The target is a DUF2007 domain-containing protein from Thermotogota.

Target sequence: MKKLKEAIQLYEAKLIKGILENEGIEVRLQPSDIAYTDTIYFGEGSITDVLVPDEMLEKAKNILKEYRGKEQ

Starting antibody Fv, with heavy (HC) and light (LC) chains each numbered sequentially: VH: QVQLQQSGPRLVRPSQTLSLTCAISGDSISNIFLTWSWIRQSPSRGLEWLGRTYFDGGWRNDYAVSVKSRITVNPDTSRNQFTLQLNSVTPEDTALYYCARYDILSEVSAFEYWGQGTLVTVSS VL: QSALTQPASVSGSPGQSITISCTGTSSNIGSSNNITWYQQHPDKAPKVLLYYVSNRASGVSSRFSGSKSGNTASLTISGLQAEDQADYHCSSQAGVDRYVFGGGTKLTVL

Here is the predicted structure of the unmutated complex.
């Protein structure tokens, strides 16, 4: 598994996960190495890494780019 | 093309409310993949992220701890713009204020689009 | 003060290499690669230069490179040119305030 995104908000991570799983890519969300799982418990800012299989990394990037629209 | 056009008063008196507007062209403010931020710049503190608004089926806000008690960022879907309101300003709020777009889906993972900047002076 | 520490100024001559440091903590630089460098010319908004430590944004010269060691991220500009004279800002997304920035570094090309 490789990191597609690092240290993003959980909401953003879930949005990306939904897009990629709908395209058949396995996605794992994990707390960032510096993230404390209890930050949600005490407020804002839960930060999350988005992981995909190594061989799917470039495909995942292209899917997100196309989902945003072509160049835009 | 994506463009962020800022407007608002450039001089604000202490204790008043600083209000700025960012008009968006080339994108919809309610696009679920985009977030809309205010960032300011001063010689003493450099760049400082203040807060954002975004749409996820409802409107959400996140604010920096340092200004959370004084800040409001409001979307206006009918005009495709968003505003900054910063209450109870002091001279320490004197800064160059930028609006900026963050794209959740972008590989760059940074603020790629910025308004032109508005220098706001807080002075008696 | 700024969450990330940068030197206030750096200077170099055309053709030389210079390095700008950005020092934080284990929580915002040390354990996260979500680190961005922006270039800002006078009277202009910041422009993305590098993202995720070392990836160049579209159209950015290969003279710009980035690295990270411990709690310090570094921007290196090789073959310094007059147009590189600008302010440079580092940022990290790993902080509690979502986006934290350095104080900025003014680069002067002599």
């Amino acid at each position: 598994m490789k990191k597609l995104k690092e240290a993003i908000q959980l909401y953003e991570a879930k949005l990306i996960k939904g897009i990629l799983e709908n395209e058949g890519i396995e996605v794992r969300l994990q707390p960032s190495d510096i993230a404390y799982t209890d930050t949600i418990y005490f407020g804002e800012g839960s930060i999350t890494d988005v992981l995909v299989p190594d061989e799917m990394l470039e495909k995942a990037k292209n899917i997100l780019k196309e989902y945003r629209g072509k160049e835009q | 093309q994506v463009q962020l056009q800022q407007s608002g008063p450039r001089l604000v008196r202490p204790s008043q409310t600083l209000s700025l507007t960012c008009a968006i062209s080339g994108d919809s403010i309610s696009n679920i993949f985009l977030t809309w931020s205010w960032i300011r710049q001063s010689p003493s503190r450099g760049l400082e992220w203040l807060g954002r608004t975004y749409f996820d089926g409802g409107w959400r806000n996140d604010y920096a701890v340092s200004v959370k008690s004084r800040i409001t960022v409001n979307p206006d879907t009918s005009r495709n713009q968003f505003t900054l309101q910063l209450n109870s300003v002091t001279p320490e709020d004197t800064a160059l204020y930028y609006c900026a777009r963050y794209d959740i889906l972008s590989e760059v993972s940074a603020f790629e689009y910025w308004g032109q900047g508005t220098l706001v002076t807080v002075s008696s | 003060q700024s969450a990330l520490t940068q030197p206030a100024s750096v200077s170099g001559s055309p053709g030389q290499s210079i390095t700008i440091s950005c020092t934080g903590t284990s929580s915002n630089i040390g354990s996260s690669n979500n680190i961005t460098w922006y270039q800002q010319h006078p009277d202009k908004a910041p422009k993305v230069l590098l993202y995720y430590v070392s990836n160049r944004a579209s159209g950015v010269s290969s003279r710009f490179s980035g690295s990270k060691s411990g709690n310090t991220a570094s921007l290196t500009i090789s073959g310094l040119q007059a147009e590189d004279q600008a302010d440079y800002h580092c940022s990290s997304q790993a902080g509690v305030d979502r986006y934290v920035f350095g104080g900025g570094t003014k680069l002067t090309v002599l």

All structures, and all verdicts on whether binding rises, falls or holds, are computed rather than measured.

## Mutant 1

What follows from HC S to D at position 109 and LC S to T at position 32? HC S109 has no stable target contact, while LC S32 grazes target A7 and I34.

The predicted gain is large, and this mutant becomes the incumbent, the design that later substitutions build on. HC D109 forms a salt bridge with target K5, and LC T32 hydrogen-bonds to target E6. Either polar pairing could be responsible.

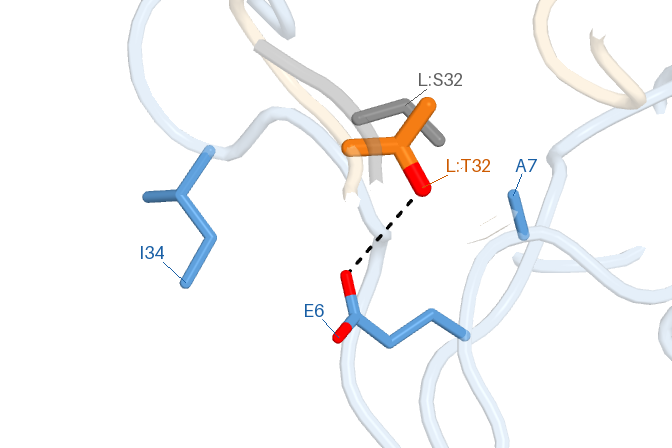
LC S to T at position 32, with the old side chain gray, the new one orange, and target E6, A7 and I34 blue. Each close-up shows one of several predicted models, with close polar atoms joined by dashes; some don't hold up in repeat predictions, and the text doesn't count them.

## Mutant 2

HC Y102 brushes target I8 and E12; LC Y52 rests against target E6 and hydrogen-bonds to its backbone. How do HC Y to E at position 102 and LC Y to L at position 52 fare?

They bring a large predicted loss. No reliable pose emerges, though leucine's inability to supply the tyrosine's hydrogen bond may contribute.

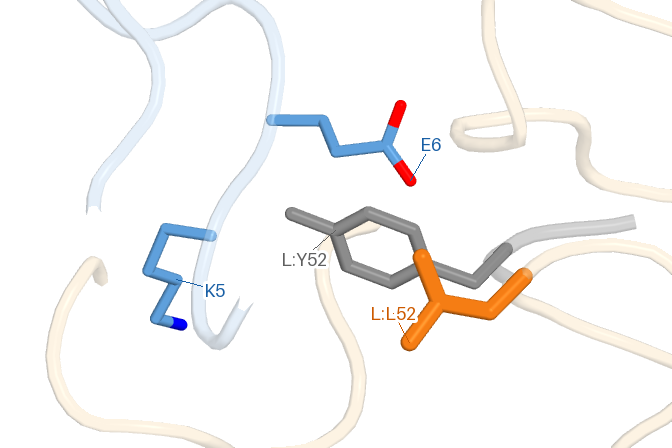
LC Y to L at position 52, with target K5 and E6.

## Mutant 3

What about HC R to N at position 101, LC T to N at position 32 and LC G to Y at position 95? The arginine sits near like-charged target R68, the threonine bonds to target E6, and the glycine skims target I47.

A loss is predicted. HC N101 has no lasting contact, LC N32 meets target A7, and LC Y95 lies against target Y41, G45 and S46. Losing the E6 bond may outweigh the added packing and relieved repulsion.

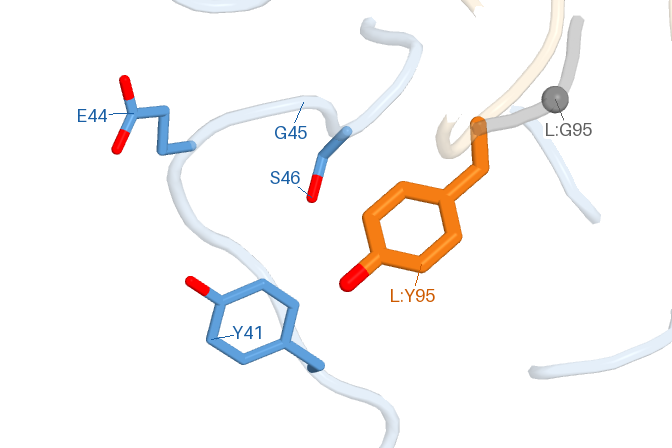
LC G to Y at position 95, with target Y41, G45 and S46 and the old binder overlaid on the new pose.

## Mutant 4

HC L105 nestles against target Y67 and R68, while LC Q93 lightly touches target A7, I8 and I47. What comes of HC L to F at position 105 and LC Q to Y at position 93?

The result is a large predicted loss. Bulkier rings might crowd the interface, but there is no trustworthy pose to check.

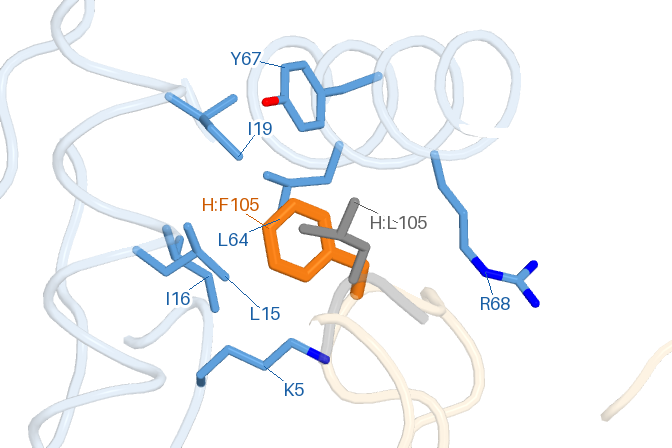
HC L to F at position 105, with target residues including I19, Y67 and R68.

## Mutant 5

How does the incumbent take HC Y to E at position 102, LC T to G at position 32 and LC Q to H at position 93? The threonine bonds to target E6; the other two make only glancing contacts.

It suffers a large predicted loss. LC G32 merely grazes E6, and the other new residues hold no contact. The pose shifts, and the salt bridges from HC R52 to target E12 and HC D109 to target K5 break, plausibly explaining the drop.

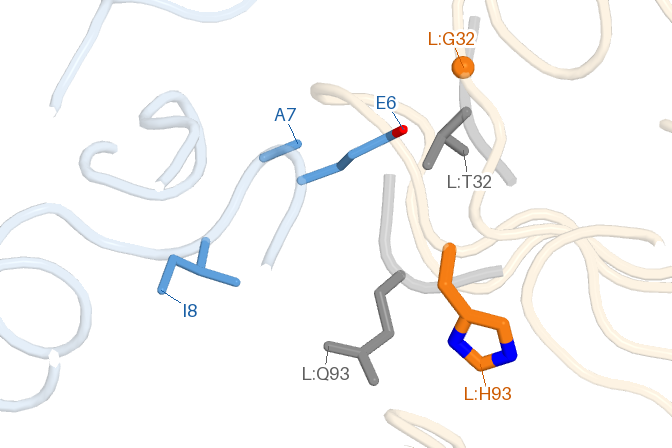
LC T to G at position 32 and Q to H at position 93, with target E6, A7 and I8.

## Mutant 6

HC D109 pairs with target K5, LC T32 bonds to target E6, and LC Q93 brushes the target. What happens with HC D to N at position 109, LC T to F at position 32 and LC Q to H at position 93?

The prediction is a loss. LC F32 contacts target E6, A7, S32 and I47, but HC N109 disengages and LC H93 only skims target A7. The ring's packing apparently cannot replace two polar links.

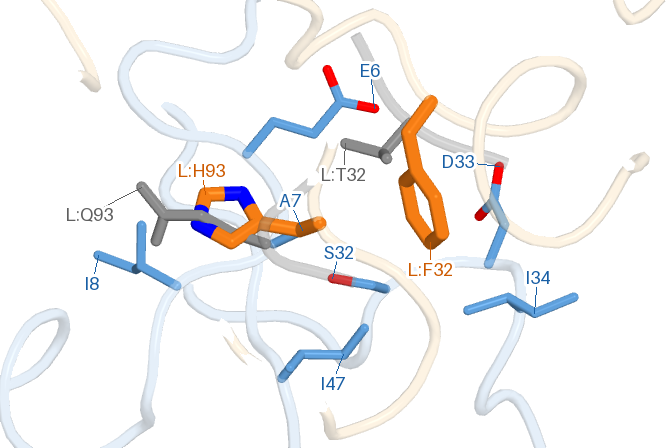
LC T to F at position 32 and Q to H at position 93, with target residues including E6, A7, S32 and I47.

## Mutant 7

What do LC T to F at position 32, A to L at position 94 and R to E at position 98 do? The old residues respectively bond to target E6, graze target A7 and I47, and lean on target Q9.

Together they give a large predicted loss. In a shifted pose, only LC F32 of the three keeps a contact, with target A7, and HC R52 loses its bridge to target E12. A new negative charge may be unwelcome near that glutamate.

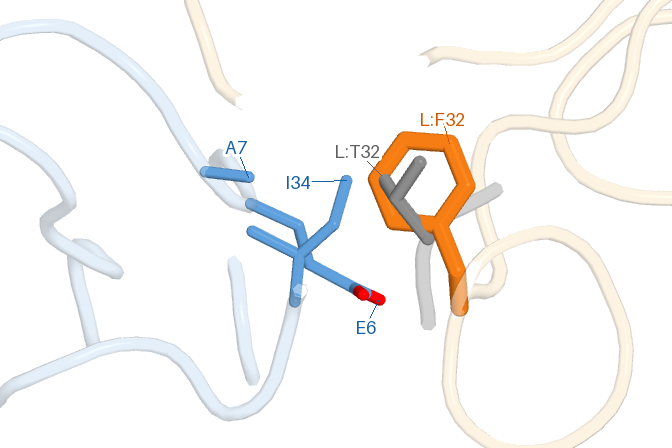
LC T to F at position 32, with target E6, A7 and I34.

## Mutant 8

HC T35 has no stable contact, LC S31 rests on target D33, and LC Q93 skims target A7, I8 and I47. Where do HC T to Q at position 35, LC S to G at position 31 and LC Q to P at position 93 lead?

They lead to a predicted gain, and all three enter the incumbent. HC Q35 hydrogen-bonds to target E12, LC P93 sits against target A7, and LC G31 makes only light contacts. HC E107 gains a salt bridge to target K61 as HC D109 loses its own to target K5. Glutamine's longer reach and proline's compact ring may both help.

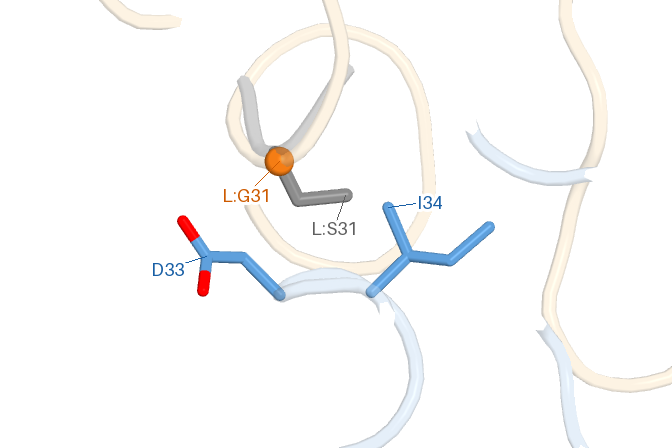
LC S to G at position 31, with target D33 and I34.

## Mutant 9

What is the effect of HC Q to M at position 35 and LC N to E at position 34? The glutamine hydrogen-bonds to target E12, the asparagine to the backbone of target E6.

A large loss is predicted, without a dependable pose. Neither new side chain donates hydrogen bonds, so both links are probably forfeited.

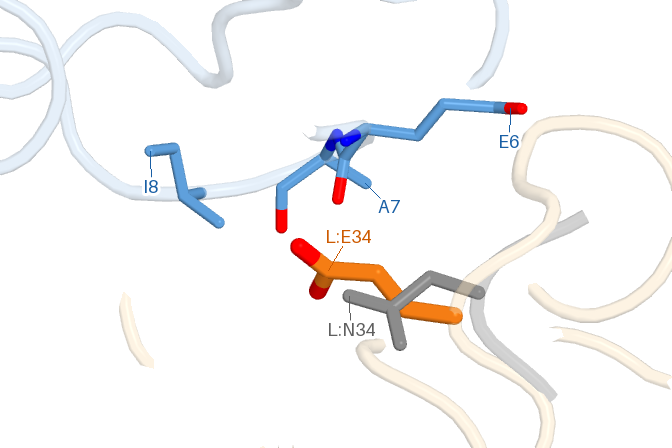
LC N to E at position 34, overlaid on the earlier design's pose, with target E6, A7 and I8.

## Mutant 10

HC F33 covers target L15, I19, Y67 and E71; LC G95 brushes target I34, I40 and I47. How do HC F to L at position 33 and LC G to R at position 95 compare?

Predicted binding is about level, so the incumbent stays. HC L33 contacts target E12 and L15, and LC R95 reaches target Y36. New contacts from HC I32 and L34 in the region of target Y67 and R68 may compensate for the missing ring.

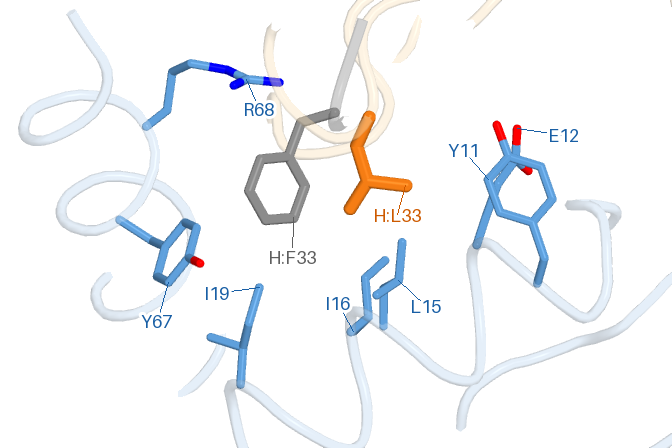
HC F to L at position 33, with target residues including E12, L15, I19 and Y67.

## Mutant 11

What results from HC Y to L at position 54 and LC N to P at position 34? The tyrosine lies against target Y11, and the asparagine bonds to the target E6 backbone.

This pair produces a large predicted loss. HC L54 still meets Y11 and LC P34 touches target A7, but both LC positions 34 and 32 lose their bonds to E6. Proline, which cannot donate a hydrogen bond, may unsettle this loop.

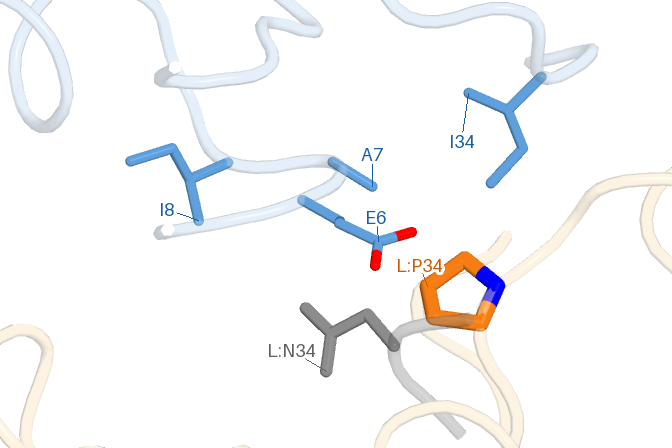
LC N to P at position 34, with target E6, A7, I8 and I34.

## Mutant 12

HC Y54 contacts target Y11; HC I104 fits against target Y11, E12 and I16 and bonds through its backbone to target K5. What about HC Y to F at position 54 and I to L at position 104?

Predicted binding is essentially unchanged, and neither substitution is kept. HC F54 retains Y11, while HC L104 keeps the backbone bond and contacts target E12, L15 and I16. Similar side chains seem to do similar jobs here.

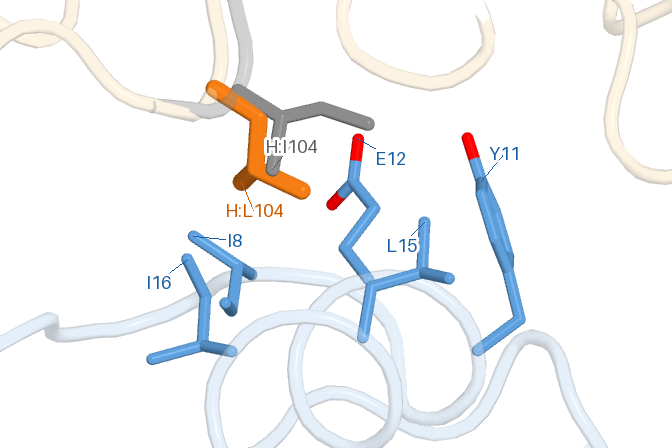
HC I to L at position 104, with target I8, Y11, E12, L15 and I16.

## Mutant 13

How do HC Q to T at position 35, LC G to S at position 31 and LC P to H at position 93 perform? The glutamine bonds to target E12, the glycine grazes target S32, D33 and I34, and the proline touches target A7.

The predicted loss is large. HC T35 lets go of E12, LC S31 meets target I34, and LC H93 retains A7. The HC D109 salt bridge returns as that of HC E107 disappears. Both the missing E12 bond and the histidine could contribute.

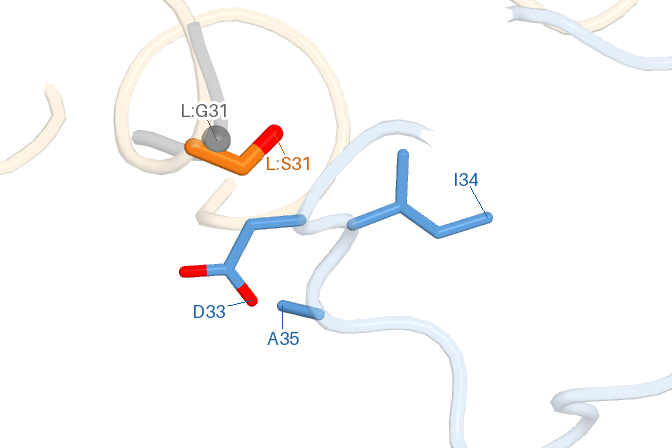
LC G to S at position 31, with target D33, I34 and A35.

## Mutant 14

HC Y54 leans on target Y11, HC Y102 skims target I8 and E12, and HC E107 bridges to target K61. What follows HC Y to D at position 54, Y to R at position 102 and E to K at position 107?

A large predicted loss follows. HC D54 and R102 hardly reach the target, and HC K107 disengages. Lost aromatic packing and a reversed charge facing K61 are likely causes.

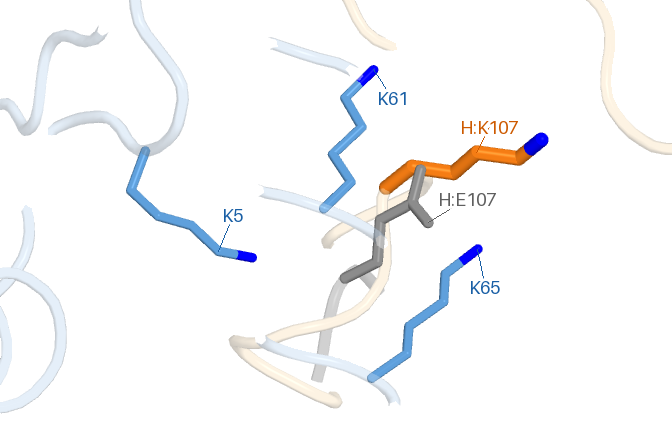
HC E to K at position 107, with target K5, K61 and K65.

## Mutant 15

What comes of HC Y to F at position 102, LC T to A at position 32 and LC N to F at position 34? The tyrosine only brushes the target, whereas both LC residues hydrogen-bond to target E6.

The mutant shows a large predicted loss. HC F102 has no stable contact, LC A32 touches target I34, and LC F34 lies against target K5 and E6, bonding to E6 through its own backbone. That probably fails to replace the polar side chains.

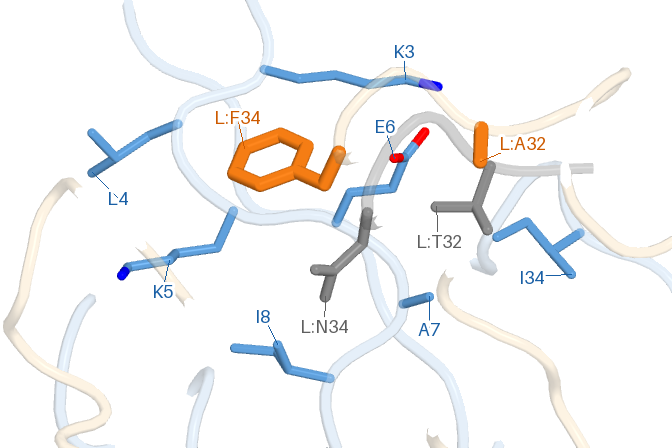
LC N to F at position 34 and T to A at position 32, with target residues including K5, E6 and I34.

## Mutant 16

HC I104 bonds to target K5 and contacts target Y11, E12 and I16; LC P93 rests on target A7. How do HC I to P at position 104 and LC P to H at position 93 fare?

They incur a large predicted loss. HC P104 keeps the backbone bond but packs against E12 alone, and LC H93 just grazes A7. Reduced hydrophobic contact may be responsible, along with the lost bond from LC T32 to target E6.

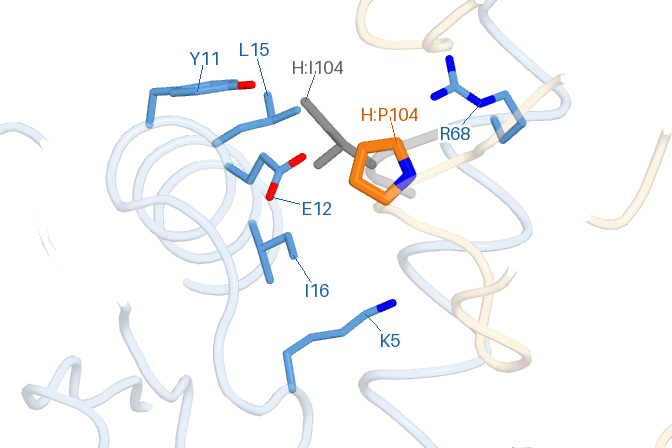
HC I to P at position 104, with target residues including K5, Y11, E12 and I16.

## What the predictions favor

The best design is mutant 8, a large predicted gain over the start. It carries HC Q35 and D109 with LC G31, T32 and P93.

Final sequence: VH: QVQLQQSGPRLVRPSQTLSLTCAISGDSISNIFLQWSWIRQSPSRGLEWLGRTYFDGGWRNDYAVSVKSRITVNPDTSRNQFTLQLNSVTPEDTALYYCARYDILSEVDAFEYWGQGTLVTVSS VL: QSALTQPASVSGSPGQSITISCTGTSSNIGGTNNITWYQQHPDKAPKVLLYYVSNRASGVSSRFSGSKSGNTASLTISGLQAEDQADYHCSSPAGVDRYVFGGGTKLTVL

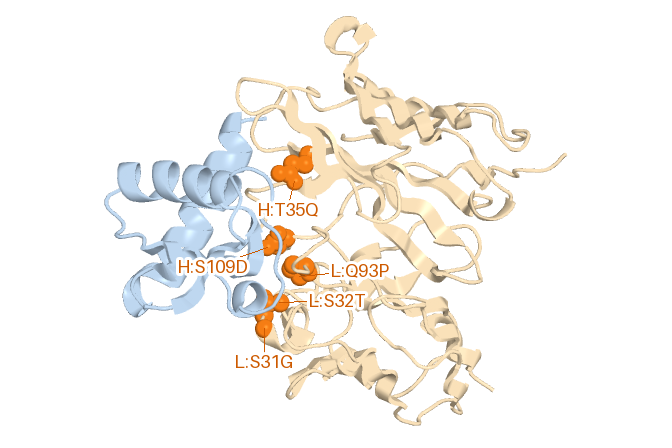
The final complex, with the target pale blue, the binder pale orange and side chains that differ from the start as orange spheres.

Substitutions always came in groups, so individual preferences are inferences. The predictions favor hydrogen-bonding side chains around target E6 (LC T32, N33, N34 and Y52) and donors or positive charges around target E12 (HC Q35, HC R52 and LC R98). Acidic HC D103 and E107 complement target R68 and K61, while the backbone at HC positions 104 and 106 holds target K5.

Along the target's helices, they favor hydrophobic side chains at HC positions 33, 104 and 105 and an aromatic ring at HC position 54. Leucine appears tolerated at 33 and 104, and phenylalanine at 54. Compact LC P93 seems to suit target A7.

They disfavor trading the E6 hydrogen bonds for bulk, or reversing the charge of HC E107 or LC R98. Every mutant that replaces HC Y102 or introduces LC H93 also shows a predicted loss, although the sparse contacts at those positions do not explain why.